Reading mutations in a nanobody against a radical SAM protein

The target is a radical SAM protein from Pseudomonadota, or possibly one domain of it.

Target sequence: MTDDGVLKALKESGCRWVEIGIETINQDSQNVHKQRVKLAELESTLARVQDAGLPVCSFLVNGFPDQTVDDMKESIDYVCDLIDKELLQTSYLFGLVPYPGSDLYADPKKFGMNLLHHDFRFYHEELPPVYQTEYAKPDDMHKMFLYGVEQLGEAMGRSSTLLDVASVSFTESYGKFWGGSHV

Starting nanobody, numbered sequentially rather than by an antibody scheme: QVQLQESGGGLVQAGGSLRLSCAASGTISSIRVAGWYRQAPGKERELVASITRRGGANYADSVKGRFTISRDNAKNTVYLQMNSLKPEDTAVYYCAVISFRSSPYGGYEEYWGQGTQVTVSS

Backbone model:
């Protein structure tokens, strides 16, 4: 794993970092019971880590090929609810980026993605996506990114347990190399 | 860890049909895309069809209109209906699933089945 500004900020935050599986949040209607069980298990796990005295922080990635715009909103809203319940201290939202040198870039159809252009200046998680899927266009995904930044910020501002958790910008980290984990 | 079990392969006459099944078990909470791949003797493995959790499908040009990928999320099973089979469809067919990671570094994991032989005689 390359050491960069993102990794340093995560290590300095003092948080237990978790990945929240989008498929746990975004279930189709045929799996409602299964979704409730998975969400209860996630929340129980978060509570146990909190009981151990460790602040819990997460990453949330949107733009997966099976997400609708409503799914993206649902994932953001759920994470905000976790912050309101004090099951998370904070969450950082990223857009999925098919960086040059990755398999996502080399074979996007394998991943259900259609690359729209190859102007690498726009391959960045805070810019409109360079791809579309069957369910979402770049502008709609970017609107959900902006919605998520606003909503997560507001939820963290409401939290009575929010502490000095370092804010992290992935933009500064991506300018350092090309074709690796973060092109 | 995801475990994949393929079934439904076999020998069939040209013009015939087969239905492949791939049952997934284990920890599947991150699986976003499933697919069928095939590898004929002396050739590289190639994507045949892929399907997202919600049913969005993509097909290789060589099978479009003849093959249909589908999934049953309640059973964690992916299917490949193969119609109008041709001798050139003869291959080992592999099920694969892709699990995206929710992390600042991105990435994905691939899980593969053992493969099932499909042989189409002329």
């Amino acid at each position: 794993m390359t050491d960069d500004g993102v990794l340093k900020a995560l290590k300095e935050s003092g948080c237990r970092w978790v990945e929240i599986g989008i498929e746990t949040i975004n279930q189709d209607s045929q799996n409602v019971h299964k979704q409730r069980v998975k969400l209860a298990e996630l929340e129980s796990t978060l509570a146990r880590v909190q009981d151990a005295g460790l602040p819990v922080c997460s990453f949330l990635v949107n733009g997966f090929p099976d997400q609708t715009v409503d799914d993206m909103k649902e994932s953001i809203d759920y994470v905000c609810d976790l912050i309101d319940k004090e099951l998370l201290q904070t969450s950082y939202l990223f857009g999925l980026v098919p960086y040059p040198g990755s398999d996502l870039y080399a074979d996007p159809k394998k991943f259900g993605m259609n690359l729209l252009h190859h102007d690498f200046r726009f391959y960045h998680e805070e810019l409109p996506p360079v791809y579309q899927t069957e369910y979402a266009k770049p502008d709609d995904m970017h609107k959900m990114f902006l919605y998520g930044v606003e909503q997560l910020g507001e939820a963290m501002g409401r939290s009575s347990t929010l502490l000095d958790v370092a804010s992290v910008s992935f933009t500064e980290s991506y300018g350092k190399f090309w074709g690796g984990s973060h092109v | 860890q995801v475990q994949l079990q393929e079934s439904g392969g076999g020998l069939v006459q040209a013009g015939g049909s087969l239905r492949l099944s791939c049952a997934a078990s284990g920890t599947i909470s991150s699986i976003r895309v499933a697919g069928w791949y095939r590898q004929a003797p002396g050739k590289e493995r190639e994507l045949v069809a892929s399907i997202t959790r919600r049913g969005g499908a993509n097909y290789a040009d060589s099978v479009k209109g003849r093959f249909t990928i589908s999934r049953d999320n309640a059973k964690n099973t992916v299917y490949l209906q193969m119609n109008s089979l041709k001798p050139e469809d003869t291959a080992v067919y592999y099920c694969a699933v892709i699990s995206f990671r929710s992390s600042p570094y991105g990435g994905y994991e691939e899980y593969w089945g053992q493969g099932t032989q499909v042989t189409v005689s002329s």

All structures and binding effects described here are computed predictions, and none has been measured.

Problem: The starting design is the initial reference, the best design so far. What does S102N in the binder's CDR3 do to it?

Solution: The modelled interface improves, and this mutant becomes the reference. Serine only grazed the target. Asparagine hydrogen-bonds to the backbone of target I20 and V61 and packs against I22 and L60, while its own backbone bonds to target E19. Its amide, both a donor and an acceptor, probably suits the backbone groups available on these strands.

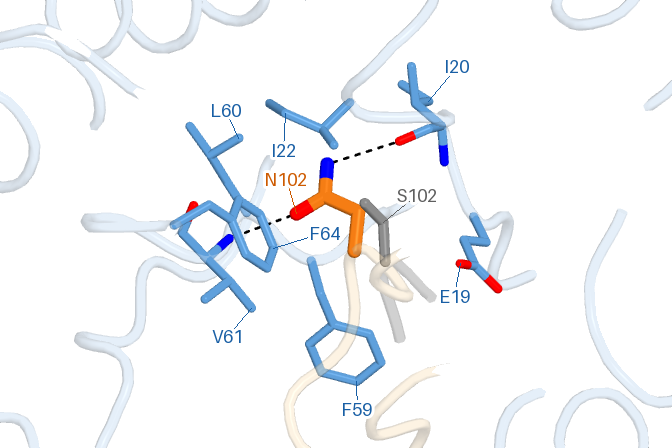
S102N near target E19, I20, L60 and V61, with the old side chain gray, the new one orange and target residues blue. In every panel, a dashed line is a polar contact in that particular model; some don't hold up in repeat predictions, and the text doesn't count them.

Problem: How does G56I in CDR2 fare?

Solution: The mutant is less likely to bind, by the model, and is set aside. Isoleucine packs against target E134 and Y135, but the backbone hydrogen bond from glycine to Y135 disappears, as does binder T52's packing there. The loop may need glycine's small size or backbone freedom.

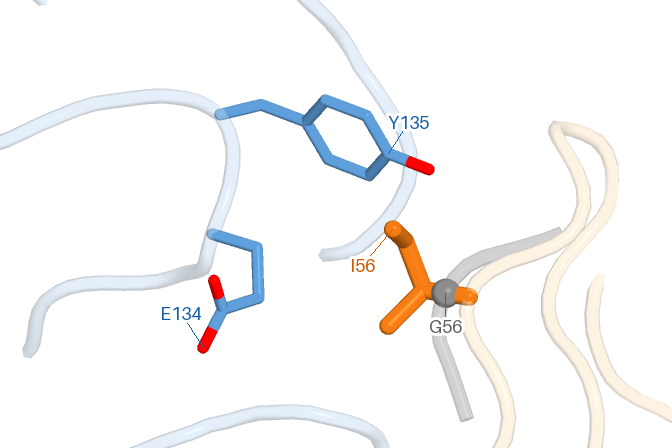
G56I beside target E134 and Y135.

Problem: What follows from R53A, also in CDR2?

Solution: The modelled interface deteriorates, so R53 stays. Arginine forms salt bridges with target D28, D66 and D71, whereas alanine only packs against D66. This acidic cluster appears to want a long, positively charged partner.

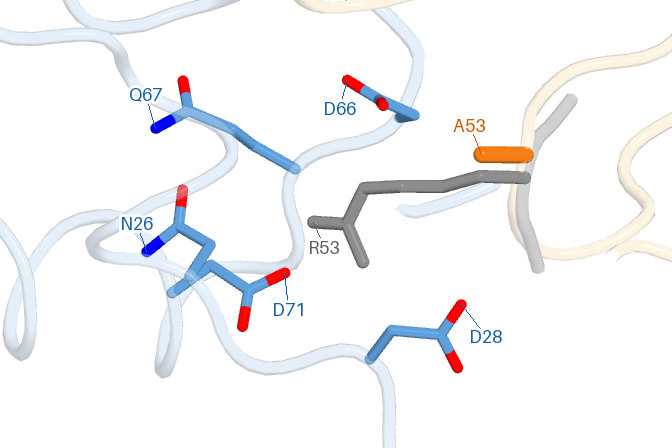
R53A with target D28, D66 and D71.

Problem: What is the effect of T52V in CDR2?

Solution: By the model, this mutant is more likely to bind, and it becomes the reference, carrying S102N along. Swapping threonine's hydroxyl for a methyl gives up a hydrogen bond to target Y135, but valine keeps the packing there and also touches D66. Binder R54 gains hydrogen bonds to both residues, so a similarly shaped nonpolar group may seat the loop better.

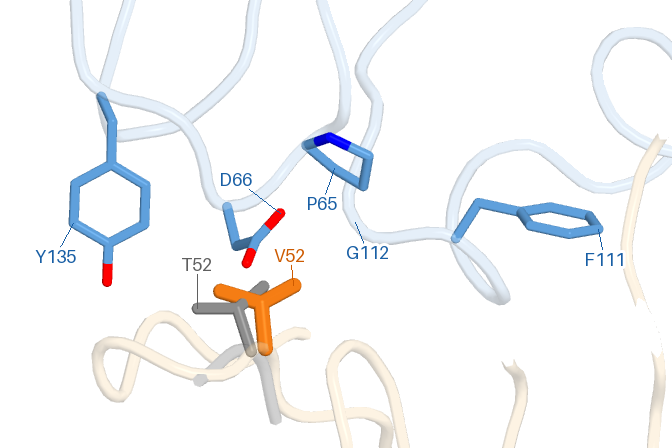
T52V near target D66 and Y135.

Problem: How does N102L in CDR3 compare with the reference?

Solution: It is less likely to bind, by the model, and asparagine is kept. Leucine packs against target G21, I22, E23, V61 and F64, but the hydrogen bonds at this position vanish. The salt bridges from binder R53 to target D71 and binder R101 to target E19 also go. Nonpolar packing seems a poor substitute for pairing with the target backbone.

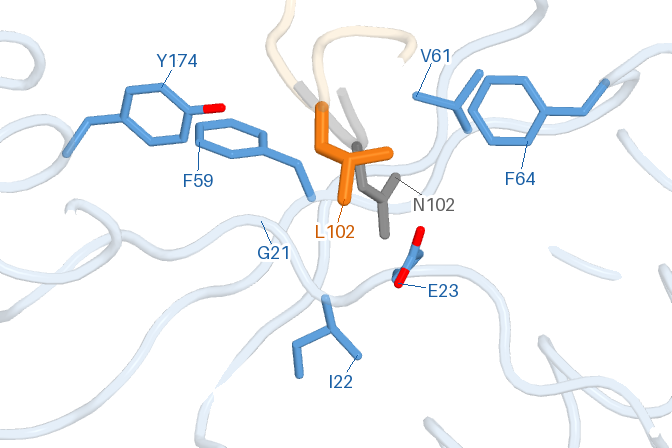
N102L among target G21, I22, E23, V61 and F64.

Problem: What happens with R101Y in CDR3?

Solution: The modelled interface is about as good as before, and the reference stands. Arginine's salt bridge to target E19 gives way to a tyrosine that only brushes E19 and F64. That charge pair apparently contributes little.

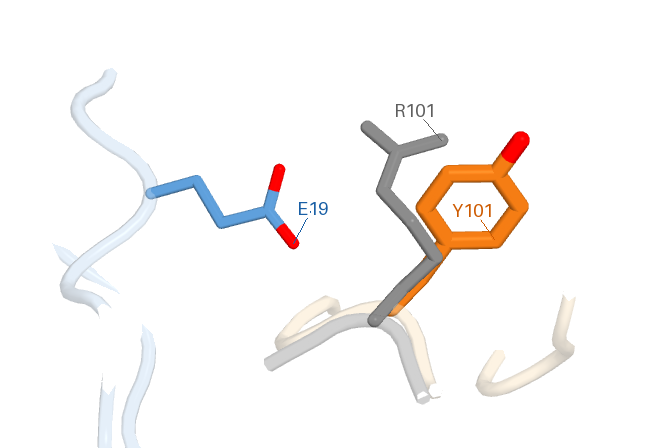
R101Y next to target E19.

Problem: Where does Y105L in CDR3 leave the design?

Solution: It is about equally likely to bind, by the model, so Y105 remains. Tyrosine packs against target V6, F59 and Y174, while leucine meets W178 instead. One hydrophobic contact may simply stand in for another.

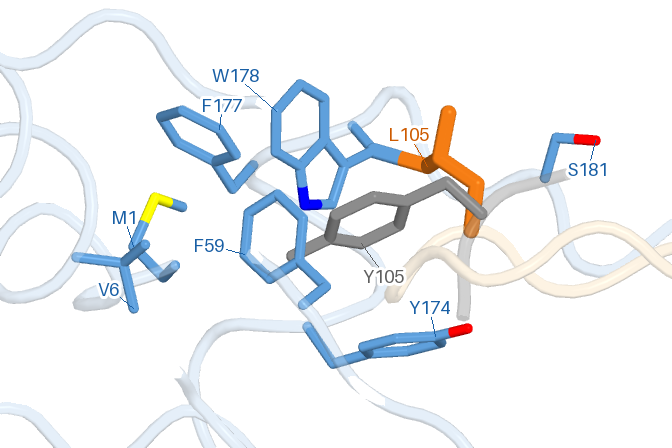
Y105L with target V6, F59, Y174 and W178.

Problem: What does the model make of S103N in CDR3?

Solution: The modelled interface holds level, and the mutation is not adopted. Serine lies lightly against target F59 and V61. Asparagine hydrogen-bonds to E19 and packs against E19 and F59, and the contacts do not explain why this brings no gain.

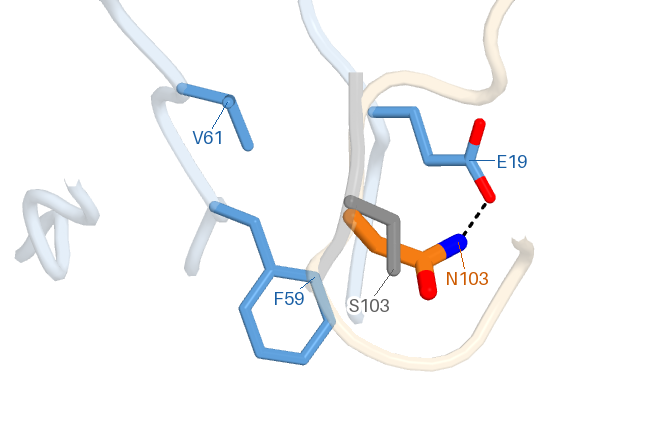
S103N near target E19, F59 and V61.

Problem: How does CDR2 respond to G56L?

Solution: The modelled interface deteriorates sharply, and glycine stays. Leucine packs against target E134 and Y135 and retains the backbone hydrogen bond to Y135, so losing that bond cannot explain both mutants at this position. Binder S50 loses its bond to target K109, and binder V52 its contact with target D66. A bulky side chain here probably disturbs how the loop sits.

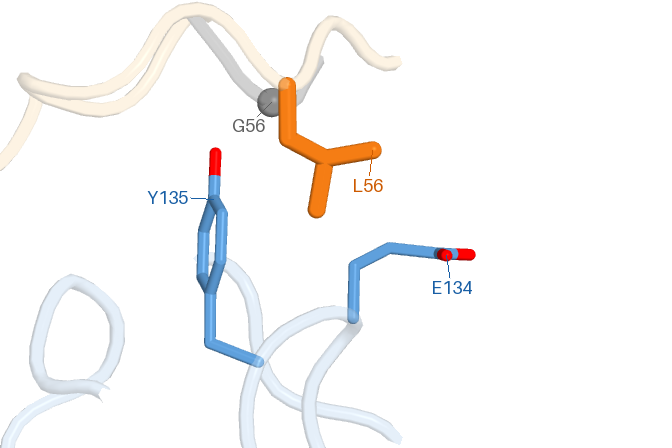
G56L beside target E134 and Y135.

Problem: What comes of Y108M in CDR3?

Solution: The model makes this mutant less likely to bind, so it is dropped. Methionine preserves the packing against target D103 and F111 but lacks tyrosine's hydrogen bond to D103, and several contacts elsewhere are lost. The hydroxyl, the rigid ring or both may matter.

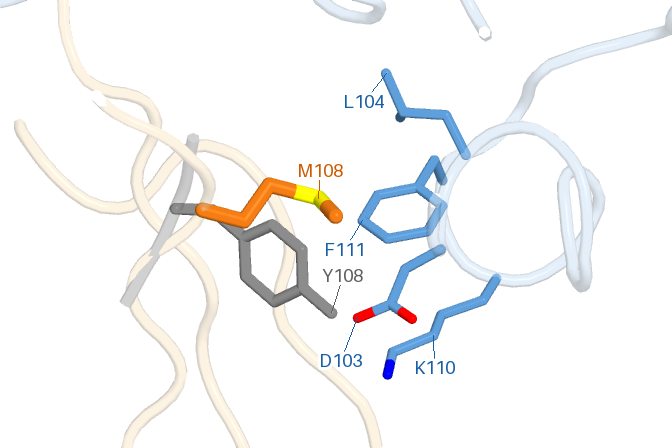
Y108M with target D103 and F111.

Problem: What does R32Y do in CDR1?

Solution: The modelled interface deteriorates, and R32 is retained. Arginine packs against target I22 and forms a salt bridge with D66, while tyrosine finds no stable contact. Binder R53 also loses its bridge to target D71. Here too, the acidic surface seems to favor a positive charge.

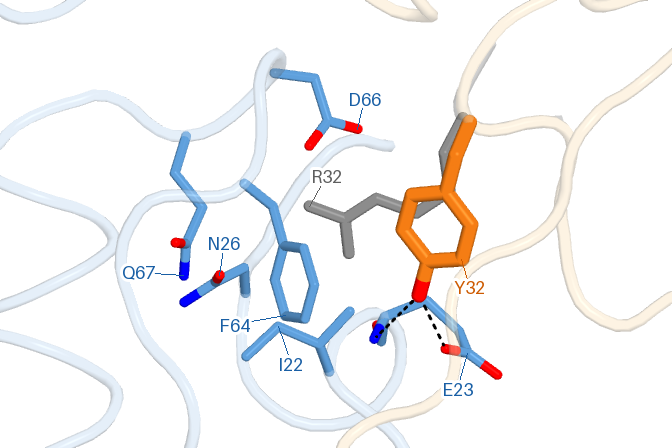
R32Y near target I22 and D66.

Problem: How does S30R in CDR1 turn out?

Solution: The likelihood of binding is essentially unchanged, by the model, and so is the reference. Serine skims target E23, and arginine packs against it without forming a salt bridge. Placing a positive charge near an acid does not guarantee a useful pair.

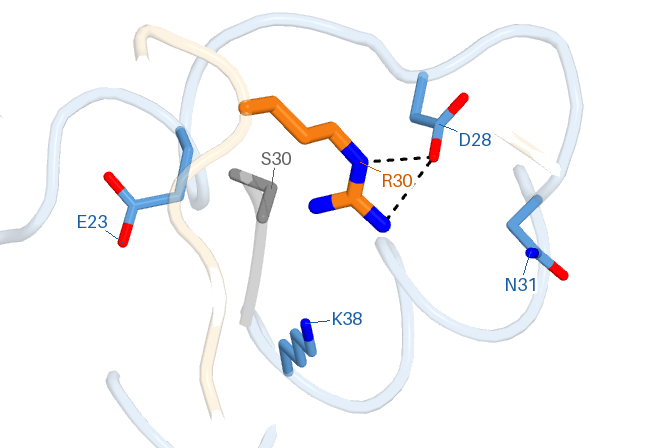
S30R with target E23 and D28.

Problem: What is the result of N102G in CDR3?

Solution: This mutant is less likely to bind, by the model, and is discarded. Glycine has no side chain to bond with the backbone of target I20 and V61 or to pack against L60, and it scarcely meets the target. With both larger leucine and smaller glycine falling short, the amide's hydrogen bonds look important.

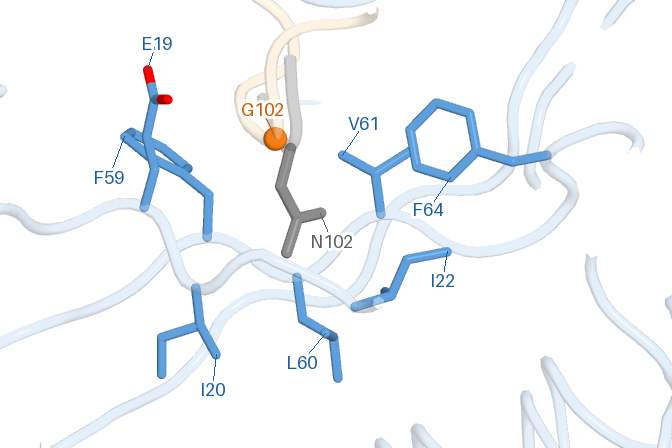
N102G near target I20, L60 and V61.

Problem: What changes with G107Y in CDR3?

Solution: The modelled interface improves, and G107Y joins S102N and T52V in the new reference. Glycine had no lasting contact. Tyrosine packs against target V61, F94, L96, V97 and L104 and hydrogen-bonds to the backbone of V97. Filling this hydrophobic site probably outweighs the losses elsewhere, including the backbone bond from binder N102 to target E19.

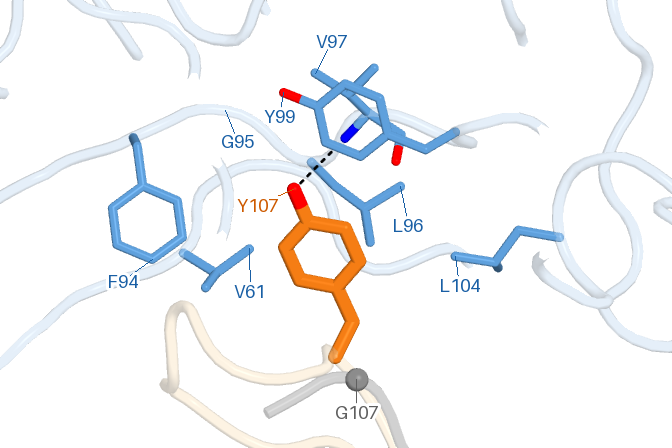
G107Y among target V61, F94, L96, V97 and L104.

Problem: How does G55Q in CDR2 measure up?

Solution: The modelled interface neither improves nor deteriorates appreciably, so the reference stands. Glycine hardly reaches target Y135, whereas glutamine packs against E134 and Y135 and bonds to the backbone of P65 and G112. However, binder L47 and S50 lose their contacts with the target's K109 and K110 patch, which may cancel the gain.

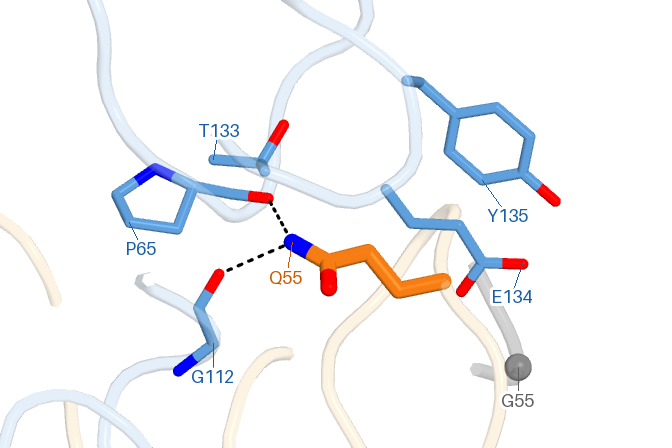
G55Q near target P65, G112, E134 and Y135, with the old binder laid onto the new pose.

Problem: What does F100V do in CDR3?

Solution: The mutant is much less likely to bind, by the model, and F100 stays. Phenylalanine lies against target F64, P65 and D66, while the smaller valine touches I22 and F64. Binder Y107 also loses its packing against target F94 and its bond to V97. The ring may therefore both cover the target and support the rest of CDR3.

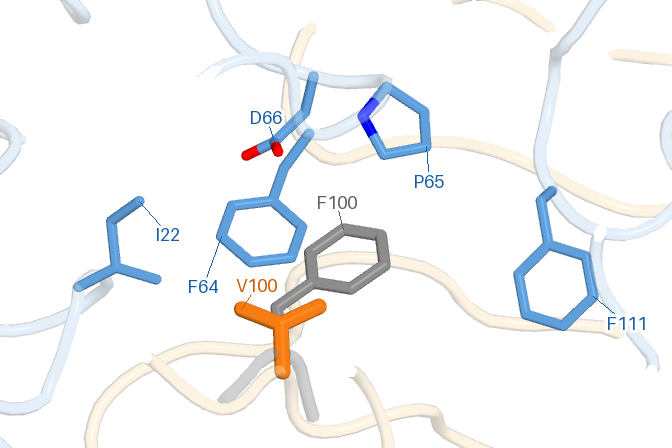
F100V with target I22, F64, P65 and D66.

Problem: What is the effect of S30T in CDR1?

Solution: The modelled interface stays much the same, and serine is kept. Like serine, threonine only grazes target E23, and it also brushes D28. Together with S30R, this suggests a tolerant position at the rim.

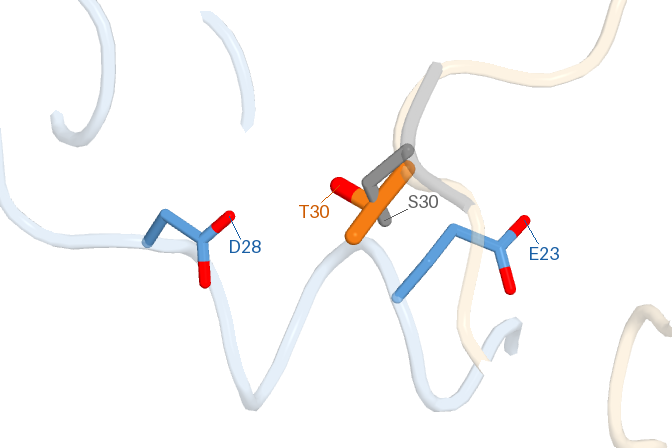
S30T near target E23 and D28.

Problem: With V52 and Y107 in place, what does the reversion N102S in CDR3 do?

Solution: The modelled interface deteriorates, so N102 stays. Serine packs against target L60 and V61 and bonds to the backbone of V61, but loses the bond to I20. Of the residues tried here, only asparagine bridges both backbones, which likely explains its advantage.

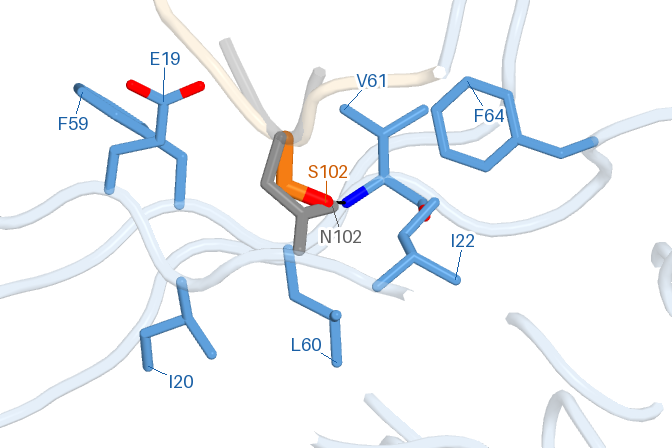
N102S with target I20, L60 and V61.

The best design overall carries T52V, S102N and G107Y. By the model, it is far more likely to bind than the starting nanobody, and its interface is predicted with confidence.

Final sequence: QVQLQESGGGLVQAGGSLRLSCAASGTISSIRVAGWYRQAPGKERELVASIVRRGGANYADSVKGRFTISRDNAKNTVYLQMNSLKPEDTAVYYCAVISFRNSPYGYYEEYWGQGTQVTVSS

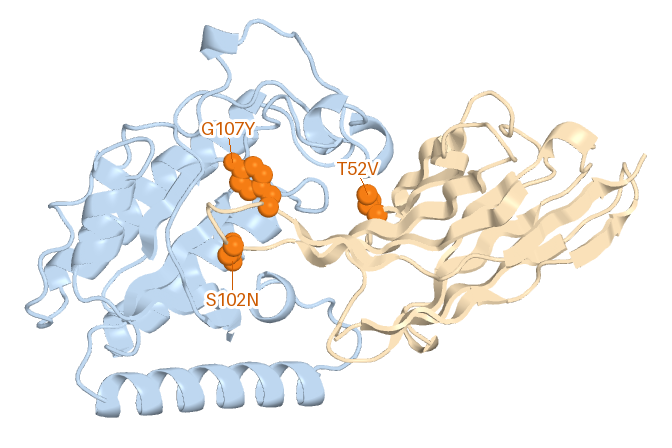
The whole final complex, with the target pale blue, the binder pale orange and the side chains that differ from the start as orange spheres.

Against this target, the predictions favor a CDR3 that combines aromatic packing with backbone pairing. Binder F100 covers target F64 and P65, Y107 fills the hydrophobic site around target F94, L96 and V97, and Y108 rests against target F111. The amide of binder N102 links the backbones of target I20 and V61. In the other loops, the predictions favor arginines at binder positions 32 and 53, facing the target's acidic patch around D66, with a small nonpolar valine at 52 and glycine at 56 beside target Y135.

The changes to avoid, by the model, are above all bulk at binder position 56 and shrinking the ring at 100, followed by removing either arginine or replacing N102 or Y108. Binder positions 30, 55, 101, 103 and 105 tolerate the substitutions tried, but their new contacts bring no predicted gain.